# Mutating a minibinder against an FlgD/Vpr Ig-like domain-containing protein

The target was an FlgD/Vpr Ig-like domain-containing protein from Ignavibacteriota.

Target sequence: MKQTRTLLMLLSLSLLSSCGVFDPDDIDISGITRTSEDGTVIENDPDDWRMQGVVGAGQTFASVKPAYPNPVSSEKAVTFCFSLQVSADVQYNVVNKDGEKVSQILSDRLDSGSYLFAWDFKDSDRNKVSPGLYRVTATFVDAPKGENHLSTYGDIEIE

Starting binder sequence: MKIKSYVKGDRRYFKYREIYFVIRFPKNGGPPIIKLDGKSKDPKIQKLAFKVLLYLHKKYILQ

Nothing was measured in a laboratory: every structure and outcome was a computed prediction.

## Step 1: Leu36Arg

Leu36, on the binder's fourth strand, shared a backbone hydrogen bond with target Ser114. It was mutated to arginine, and the predicted outcome for binding was essentially no change. The bond persisted, as main-chain pairing can with many different side chains. The starting design remained the template, the best design so far and the basis for the next mutation.

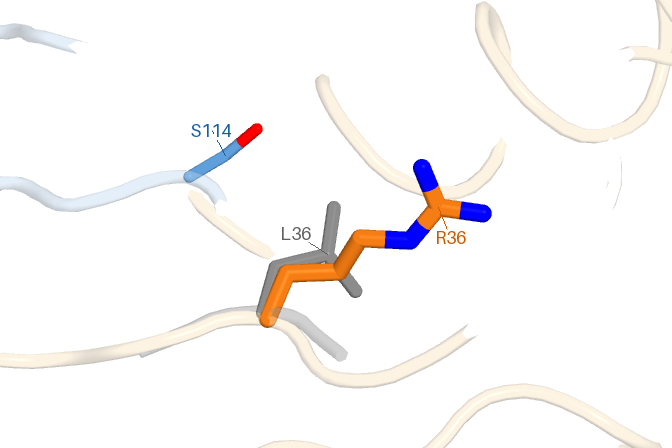
Leu36Arg beside target Ser114, with the old side chain in gray, the new one in orange and the target in blue. Dashes in these pictures mark polar contacts in a single prediction; the discussion ignores those that don't recur across predictions.

## Step 2: His57Phe

His57, on the binder's helix, lay against target Thr79 and Leu116. In predicted binding, the His57Phe variant outperformed the template. Phenylalanine kept both contacts and added target Phe117, so a nonpolar ring probably suited this largely hydrophobic patch better. The mutation was carried forward.

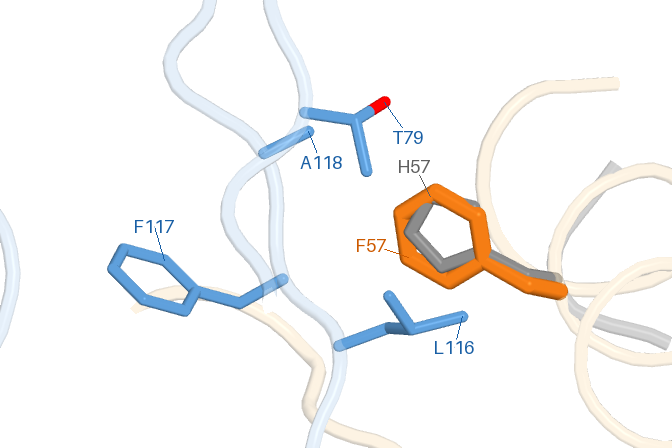
His57Phe with target Thr79, Leu116, Phe117 and Ala118.

## Step 3: Arg24Lys

Arg24, on the binder's third strand, formed a salt bridge with target Asp108. Modelled with the target, the Arg24Lys variant seemed a far weaker binder and was dropped. Lysine kept the bridge, but binder Pro31 lost contact with target Leu106. Charge alone was apparently insufficient, and arginine's longer reach or forked tip may have mattered.

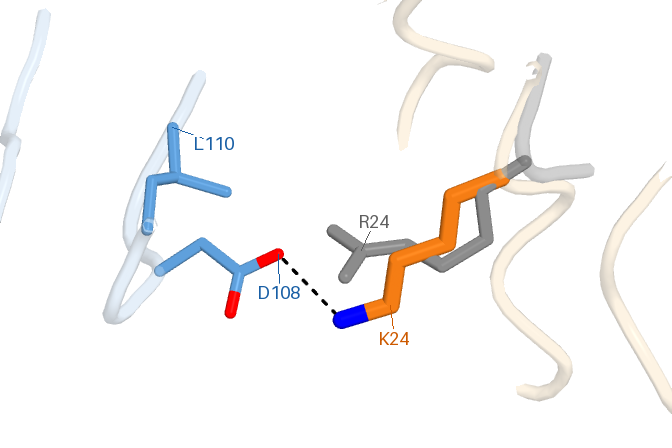
Arg24Lys with target Asp108 and Leu110.

## Step 4: Lys35Leu

Lys35, on the binder's fourth strand, rested against target Tyr115. It was changed to leucine, and the result was a steep decline in predicted binding. The variant could not be placed reliably on the target and was discarded. A branched, uncharged side chain may have been a poor substitute for a long, positive one.

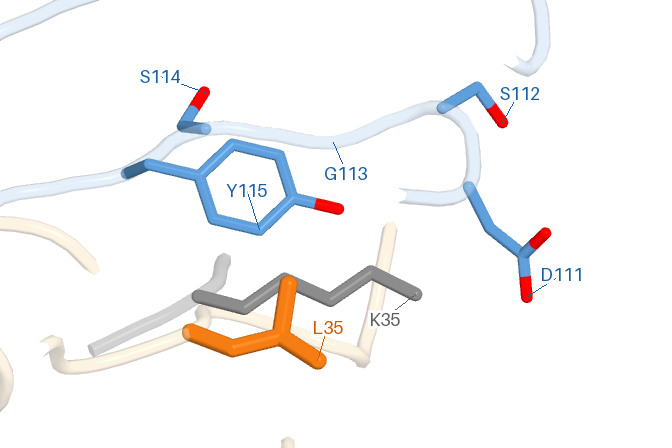
Lys35Leu with target Asp111, Ser112 and Tyr115.

## Step 5: Lys35Ala

The same binder lysine, lying on target Tyr115, was trimmed to alanine. This variant underperformed the template in computed binding and was set aside. Alanine still touched Tyr115, which suggested that lysine offered something more, perhaps its length or its positive charge near the target loop carrying Asp111.

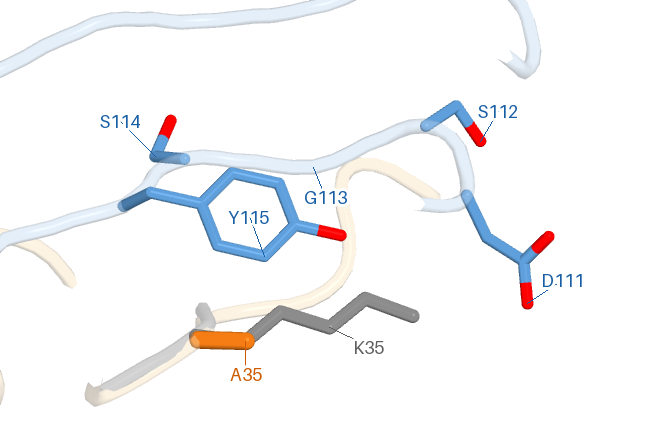
Lys35Ala with target Asp111, Ser112 and Tyr115.

## Step 6: Leu36Tyr

Binder Leu36, paired through its backbone with target Ser114, became tyrosine. In the modelled complex, the variant seemed no different as a binder, so the template stayed. The hydrogen bond held, and the ring found no new partner.

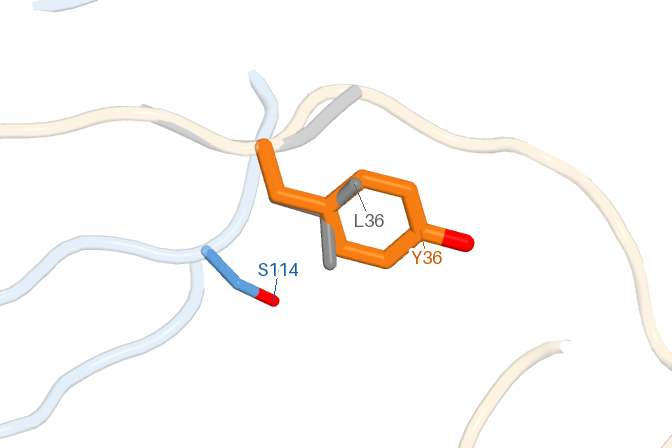
Leu36Tyr beside target Ser114.

## Step 7: Leu62Val

Leu62, in the binder's C-terminal loop, only grazed target Ala77, Thr79 and Ala118. Mutating it to valine brought a large decline in predicted binding, and leucine was retained. Valine brushed Ala118 alone, and binder Pro31 lost its contact with target Leu106. The shorter, beta-branched residue may have altered how the binder sat.

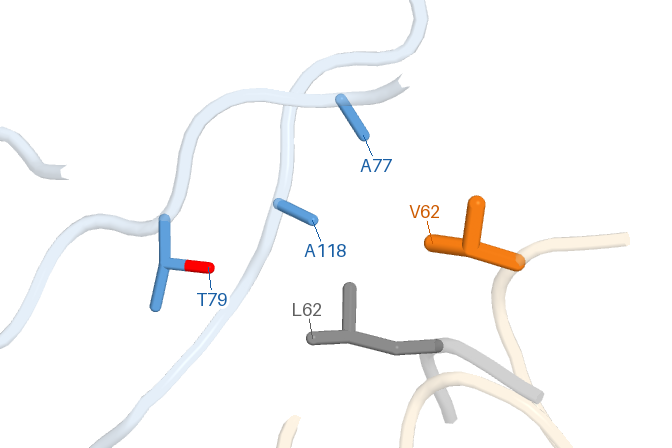
Leu62Val with target Ala77, Thr79 and Ala118.

## Step 8: Leu36Phe

Phenylalanine replaced binder Leu36, the backbone partner of target Ser114. The variant's predicted binding fell far short of the template's, and it was rejected. The hydrogen bond survived, and the ring now leaned on Ser114. The contacts did not explain the loss, especially as the similar tyrosine had been tolerated.

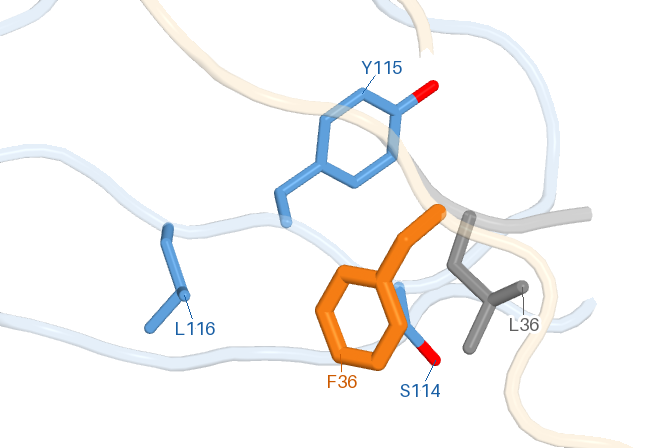
Leu36Phe with target Ser114, Tyr115 and Leu116.

## Step 9: Phe57Lys

Phe57, on the binder's helix, covered target Thr79, Leu116 and Phe117. Once modelled, the Phe57Lys variant appeared to be a weaker binder. Lysine kept the first two contacts and hydrogen-bonded to Thr79, while binder Ile61 gained contact with Leu116. These additions apparently did not make up for losing the ring against Phe117, and phenylalanine stayed.

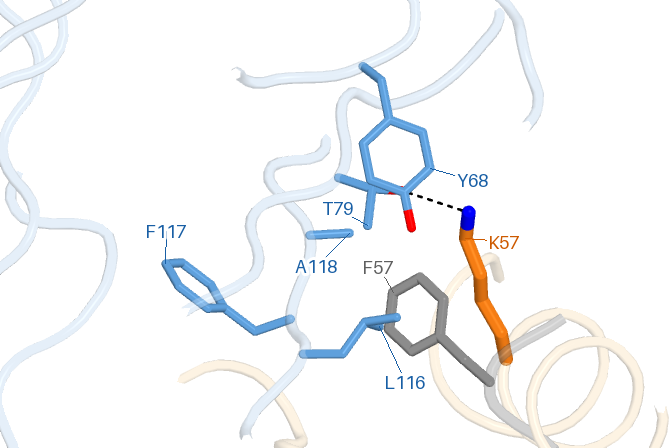
Phe57Lys with target Thr79, Leu116 and Phe117.

## Step 10: Leu54Glu

Leu54, also on the binder's helix, made only glancing contact with target Tyr68 and Leu116. It was mutated to glutamate, and the predicted outcome was improved binding. Glutamate formed a hydrogen bond with Tyr68, whose hydroxyl was probably better served by a carboxylate than by a loosely placed hydrocarbon. This variant became the template.

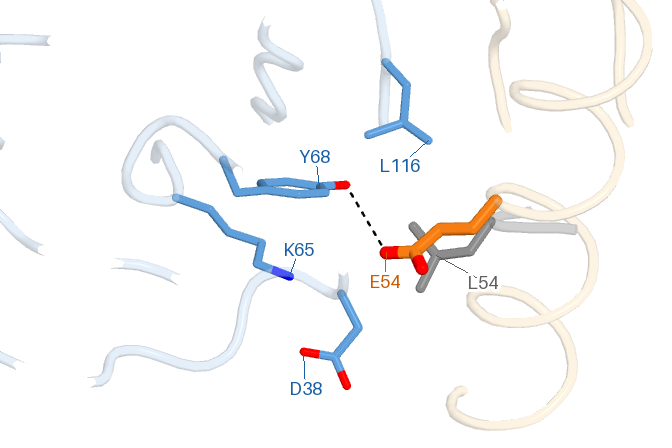
Leu54Glu with target Asp38, Lys65, Tyr68 and Leu116.

## Step 11: Lys35Asp, Phe50Tyr and Glu54Leu

In this template, binder Lys35 lay on target Tyr115 and hydrogen-bonded to the backbone of target Ser112. On the binder's helix, Phe50 touched target Ser114 and Glu54 bonded to target Tyr68. The variant combining Lys35Asp, Phe50Tyr and Glu54Leu greatly underperformed the template in predicted binding. It had no dependable placement and was dropped. Reversing the charge at position 35 and undoing the previous gain were plausible causes, but the three effects could not be separated.

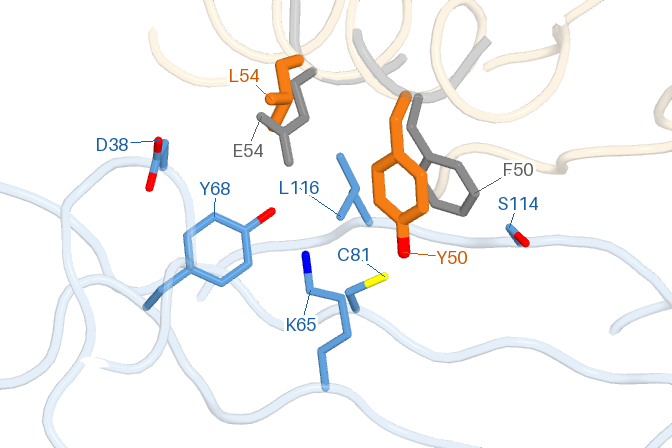
Phe50Tyr and Glu54Leu, overlaid on the template's pose, with target Tyr68, Cys81, Ser114 and Leu116.

## Step 12: Leu62Tyr

Binder Leu62, in light contact with target Ala77, Thr79 and Ala118, became tyrosine. The modelled variant looked a much weaker binder and was not kept. Yet tyrosine pressed against target Lys76 and Ala77 and hydrogen-bonded to the Ala77 backbone. These added contacts left the decline unexplained.

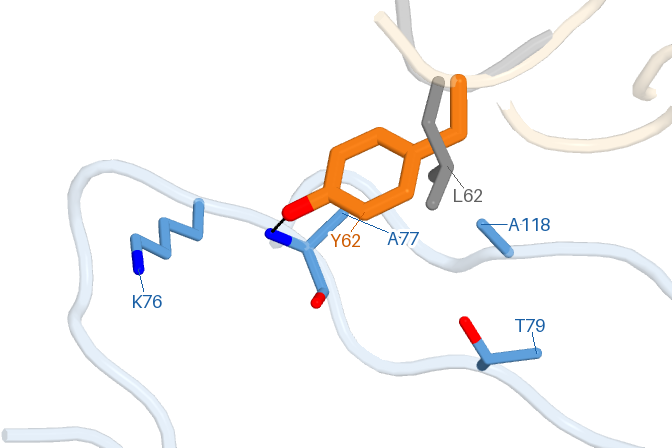
Leu62Tyr with target Lys76, Ala77, Thr79 and Ala118.

## Step 13: Lys35Arg, Gly38Thr and Leu53Met

Binder Lys35 engaged target Tyr115 and the Ser112 backbone, Gly38 sat in a binder loop without a steady partner, and Leu53 on the binder's helix touched target Leu116. They became arginine, threonine and methionine, respectively, and the outcome was an improvement in predicted binding.

Arg35 kept lysine's contacts and added a hydrogen bond to Tyr115. Met53 spanned target Ser114 and Leu116, while binder Leu36 stopped resting against Ser114. Thr38 found no lasting contact. The longer reach of arginine and methionine may have helped, but no mutation was tested alone. All three entered the template.

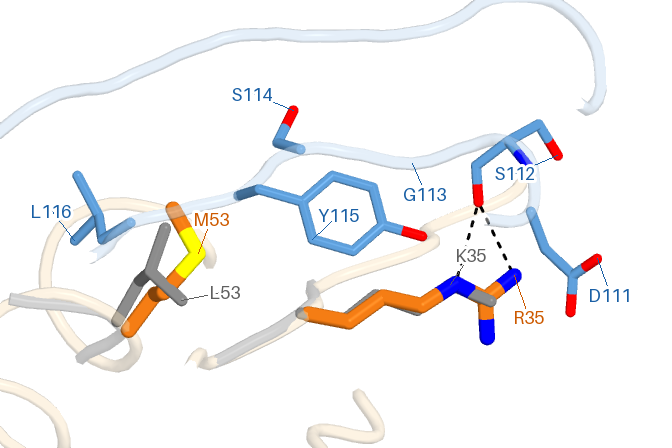
Lys35Arg and Leu53Met with target Ser112, Ser114, Tyr115 and Leu116.

## Step 14: Pro32Asn

Pro32, in the loop before the binder's fourth strand, skimmed target Leu116 and Phe117. The Pro32Asn variant's predicted binding paralleled the template's, and proline stayed. Asparagine made the same faint contacts, suggesting that proline's rigid ring was dispensable here.

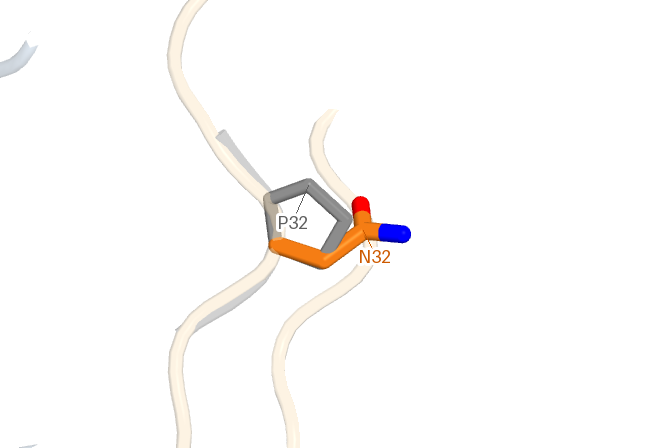
Pro32Asn, with no target residue near enough to be drawn.

## Step 15: Ile33Thr

Ile33, on the binder's fourth strand, nestled among target Phe82, Leu106, Tyr115 and Phe117. Modelled in the complex, the Ile33Thr variant seemed about as good a binder and was not adopted. The smaller, polar threonine only brushed target Leu106, Tyr115, Leu116 and Phe117, while binder Phe57 gained contact with target Ala118. That gain may have compensated, but the tolerance for so much lost packing was not clearly explained.

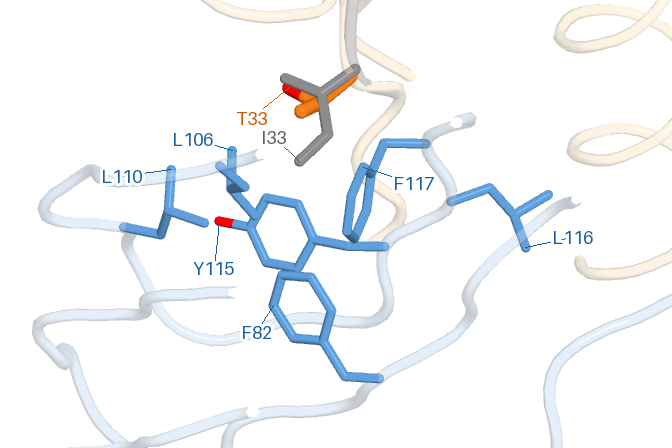
Ile33Thr with target Phe82, Leu106, Tyr115 and Phe117.

## Step 16: Leu62Met

Binder Leu62, still just reaching target Ala77, Thr79 and Ala118, was changed to methionine. The predicted outcome was no real change in binding, and the template stood. Methionine settled against Ala77 and Ala118. Its flexible chain perhaps mimicked leucine in a way that valine and tyrosine had not in earlier templates.

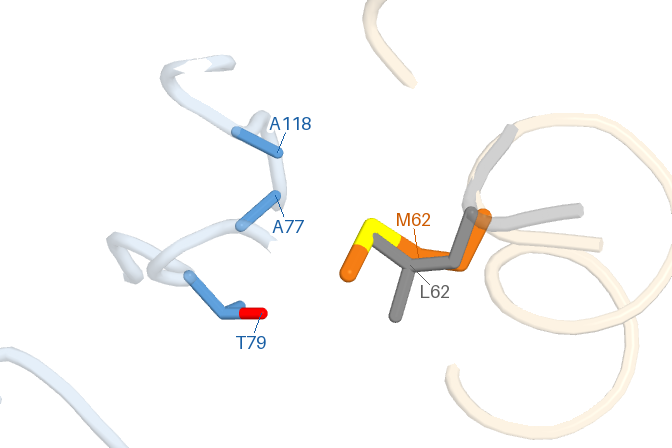
Leu62Met with target Ala77, Thr79 and Ala118.

## Step 17: Arg24Lys, Ile33Phe and Ile34Tyr

Binder Arg24 bridged to target Asp108, and binder Ile33 touched target Phe82, Leu106, Tyr115 and Phe117. Its strand neighbour Ile34 met target Leu116 through both packing and a backbone hydrogen bond. With Arg24Lys, Ile33Phe and Ile34Tyr together, computed binding lagged far behind the template's. No reliable complex emerged, and the variant was discarded. Arg24Lys had been costly alone and might have sufficed, so the effect of the two rings remained unknown.

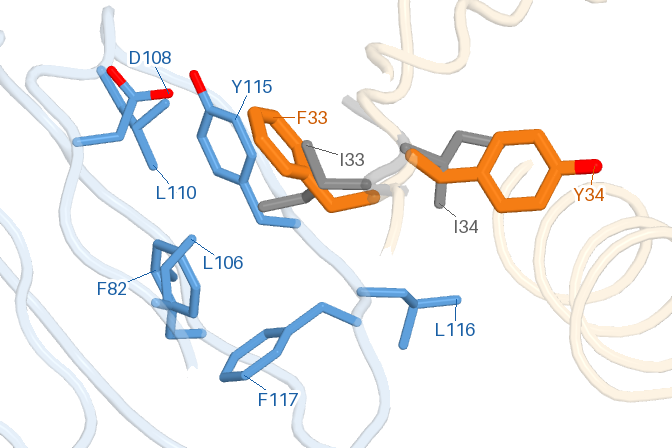
Ile33Phe and Ile34Tyr with target Phe82, Leu106, Tyr115, Leu116 and Phe117.

## Step 18: Leu36Met

Binder Leu36, bonded through its main chain to target Ser114, became methionine. As modelled, the variant seemed neither a stronger nor a weaker binder, and leucine stayed. The bond was preserved, again suggesting that this position contributed mainly through its backbone.

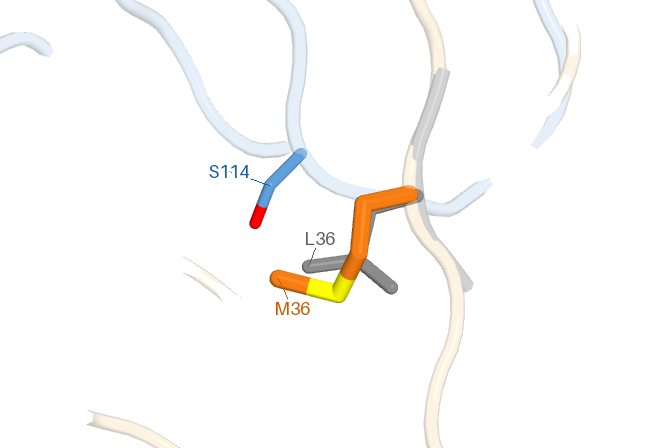
Leu36Met beside target Ser114.

## The resulting design

The best design was the template from step 13, carrying Lys35Arg, Gly38Thr, Leu53Met, Leu54Glu and His57Phe. It was predicted to bind far better than the starting design, and its interface was modelled with confidence.

Final binder sequence: MKIKSYVKGDRRYFKYREIYFVIRFPKNGGPPIIRLDTKSKDPKIQKLAFKVMEYLFKKYILQ

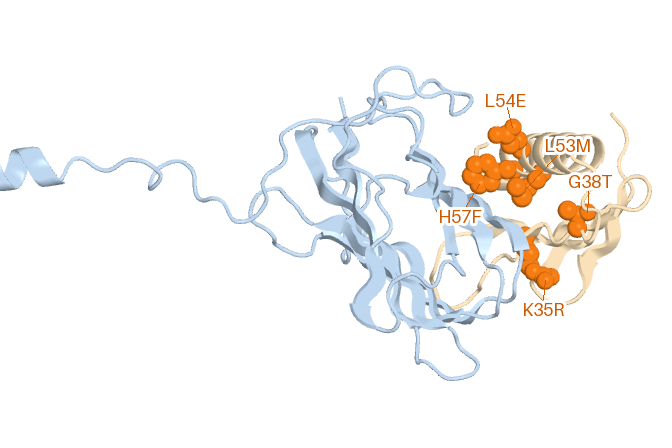
The whole final complex, with the target in pale blue, the binder in pale orange and the side chains that differ from the start as orange spheres.

## What the predictions favored

The predictions favored a binder strand paired with the target's, through backbone hydrogen bonds from binder Ile34 and Leu36 to target Leu116 and Ser114. Alongside, binder Pro31 and Ile33 covered the hydrophobic surface around target Leu106 and Phe117, although threonine was tolerated at 33.

Two binder positions favored long, positive side chains: arginine at 24, facing target Asp108, and lysine or arginine at 35, against target Tyr115 and Ser112. The binder's helix did best with phenylalanine at 57, on target Thr79, Leu116 and Phe117, and glutamate at 54, bonded to target Tyr68. Leucine or methionine at 53 also covered Leu116.

The binder mutations to avoid, on these predictions, were lysine at 24 or 57, leucine or alanine at 35, phenylalanine at 36, and valine or tyrosine at 62. Neither a conservative substitution nor an extra contact guaranteed that predicted binding would hold.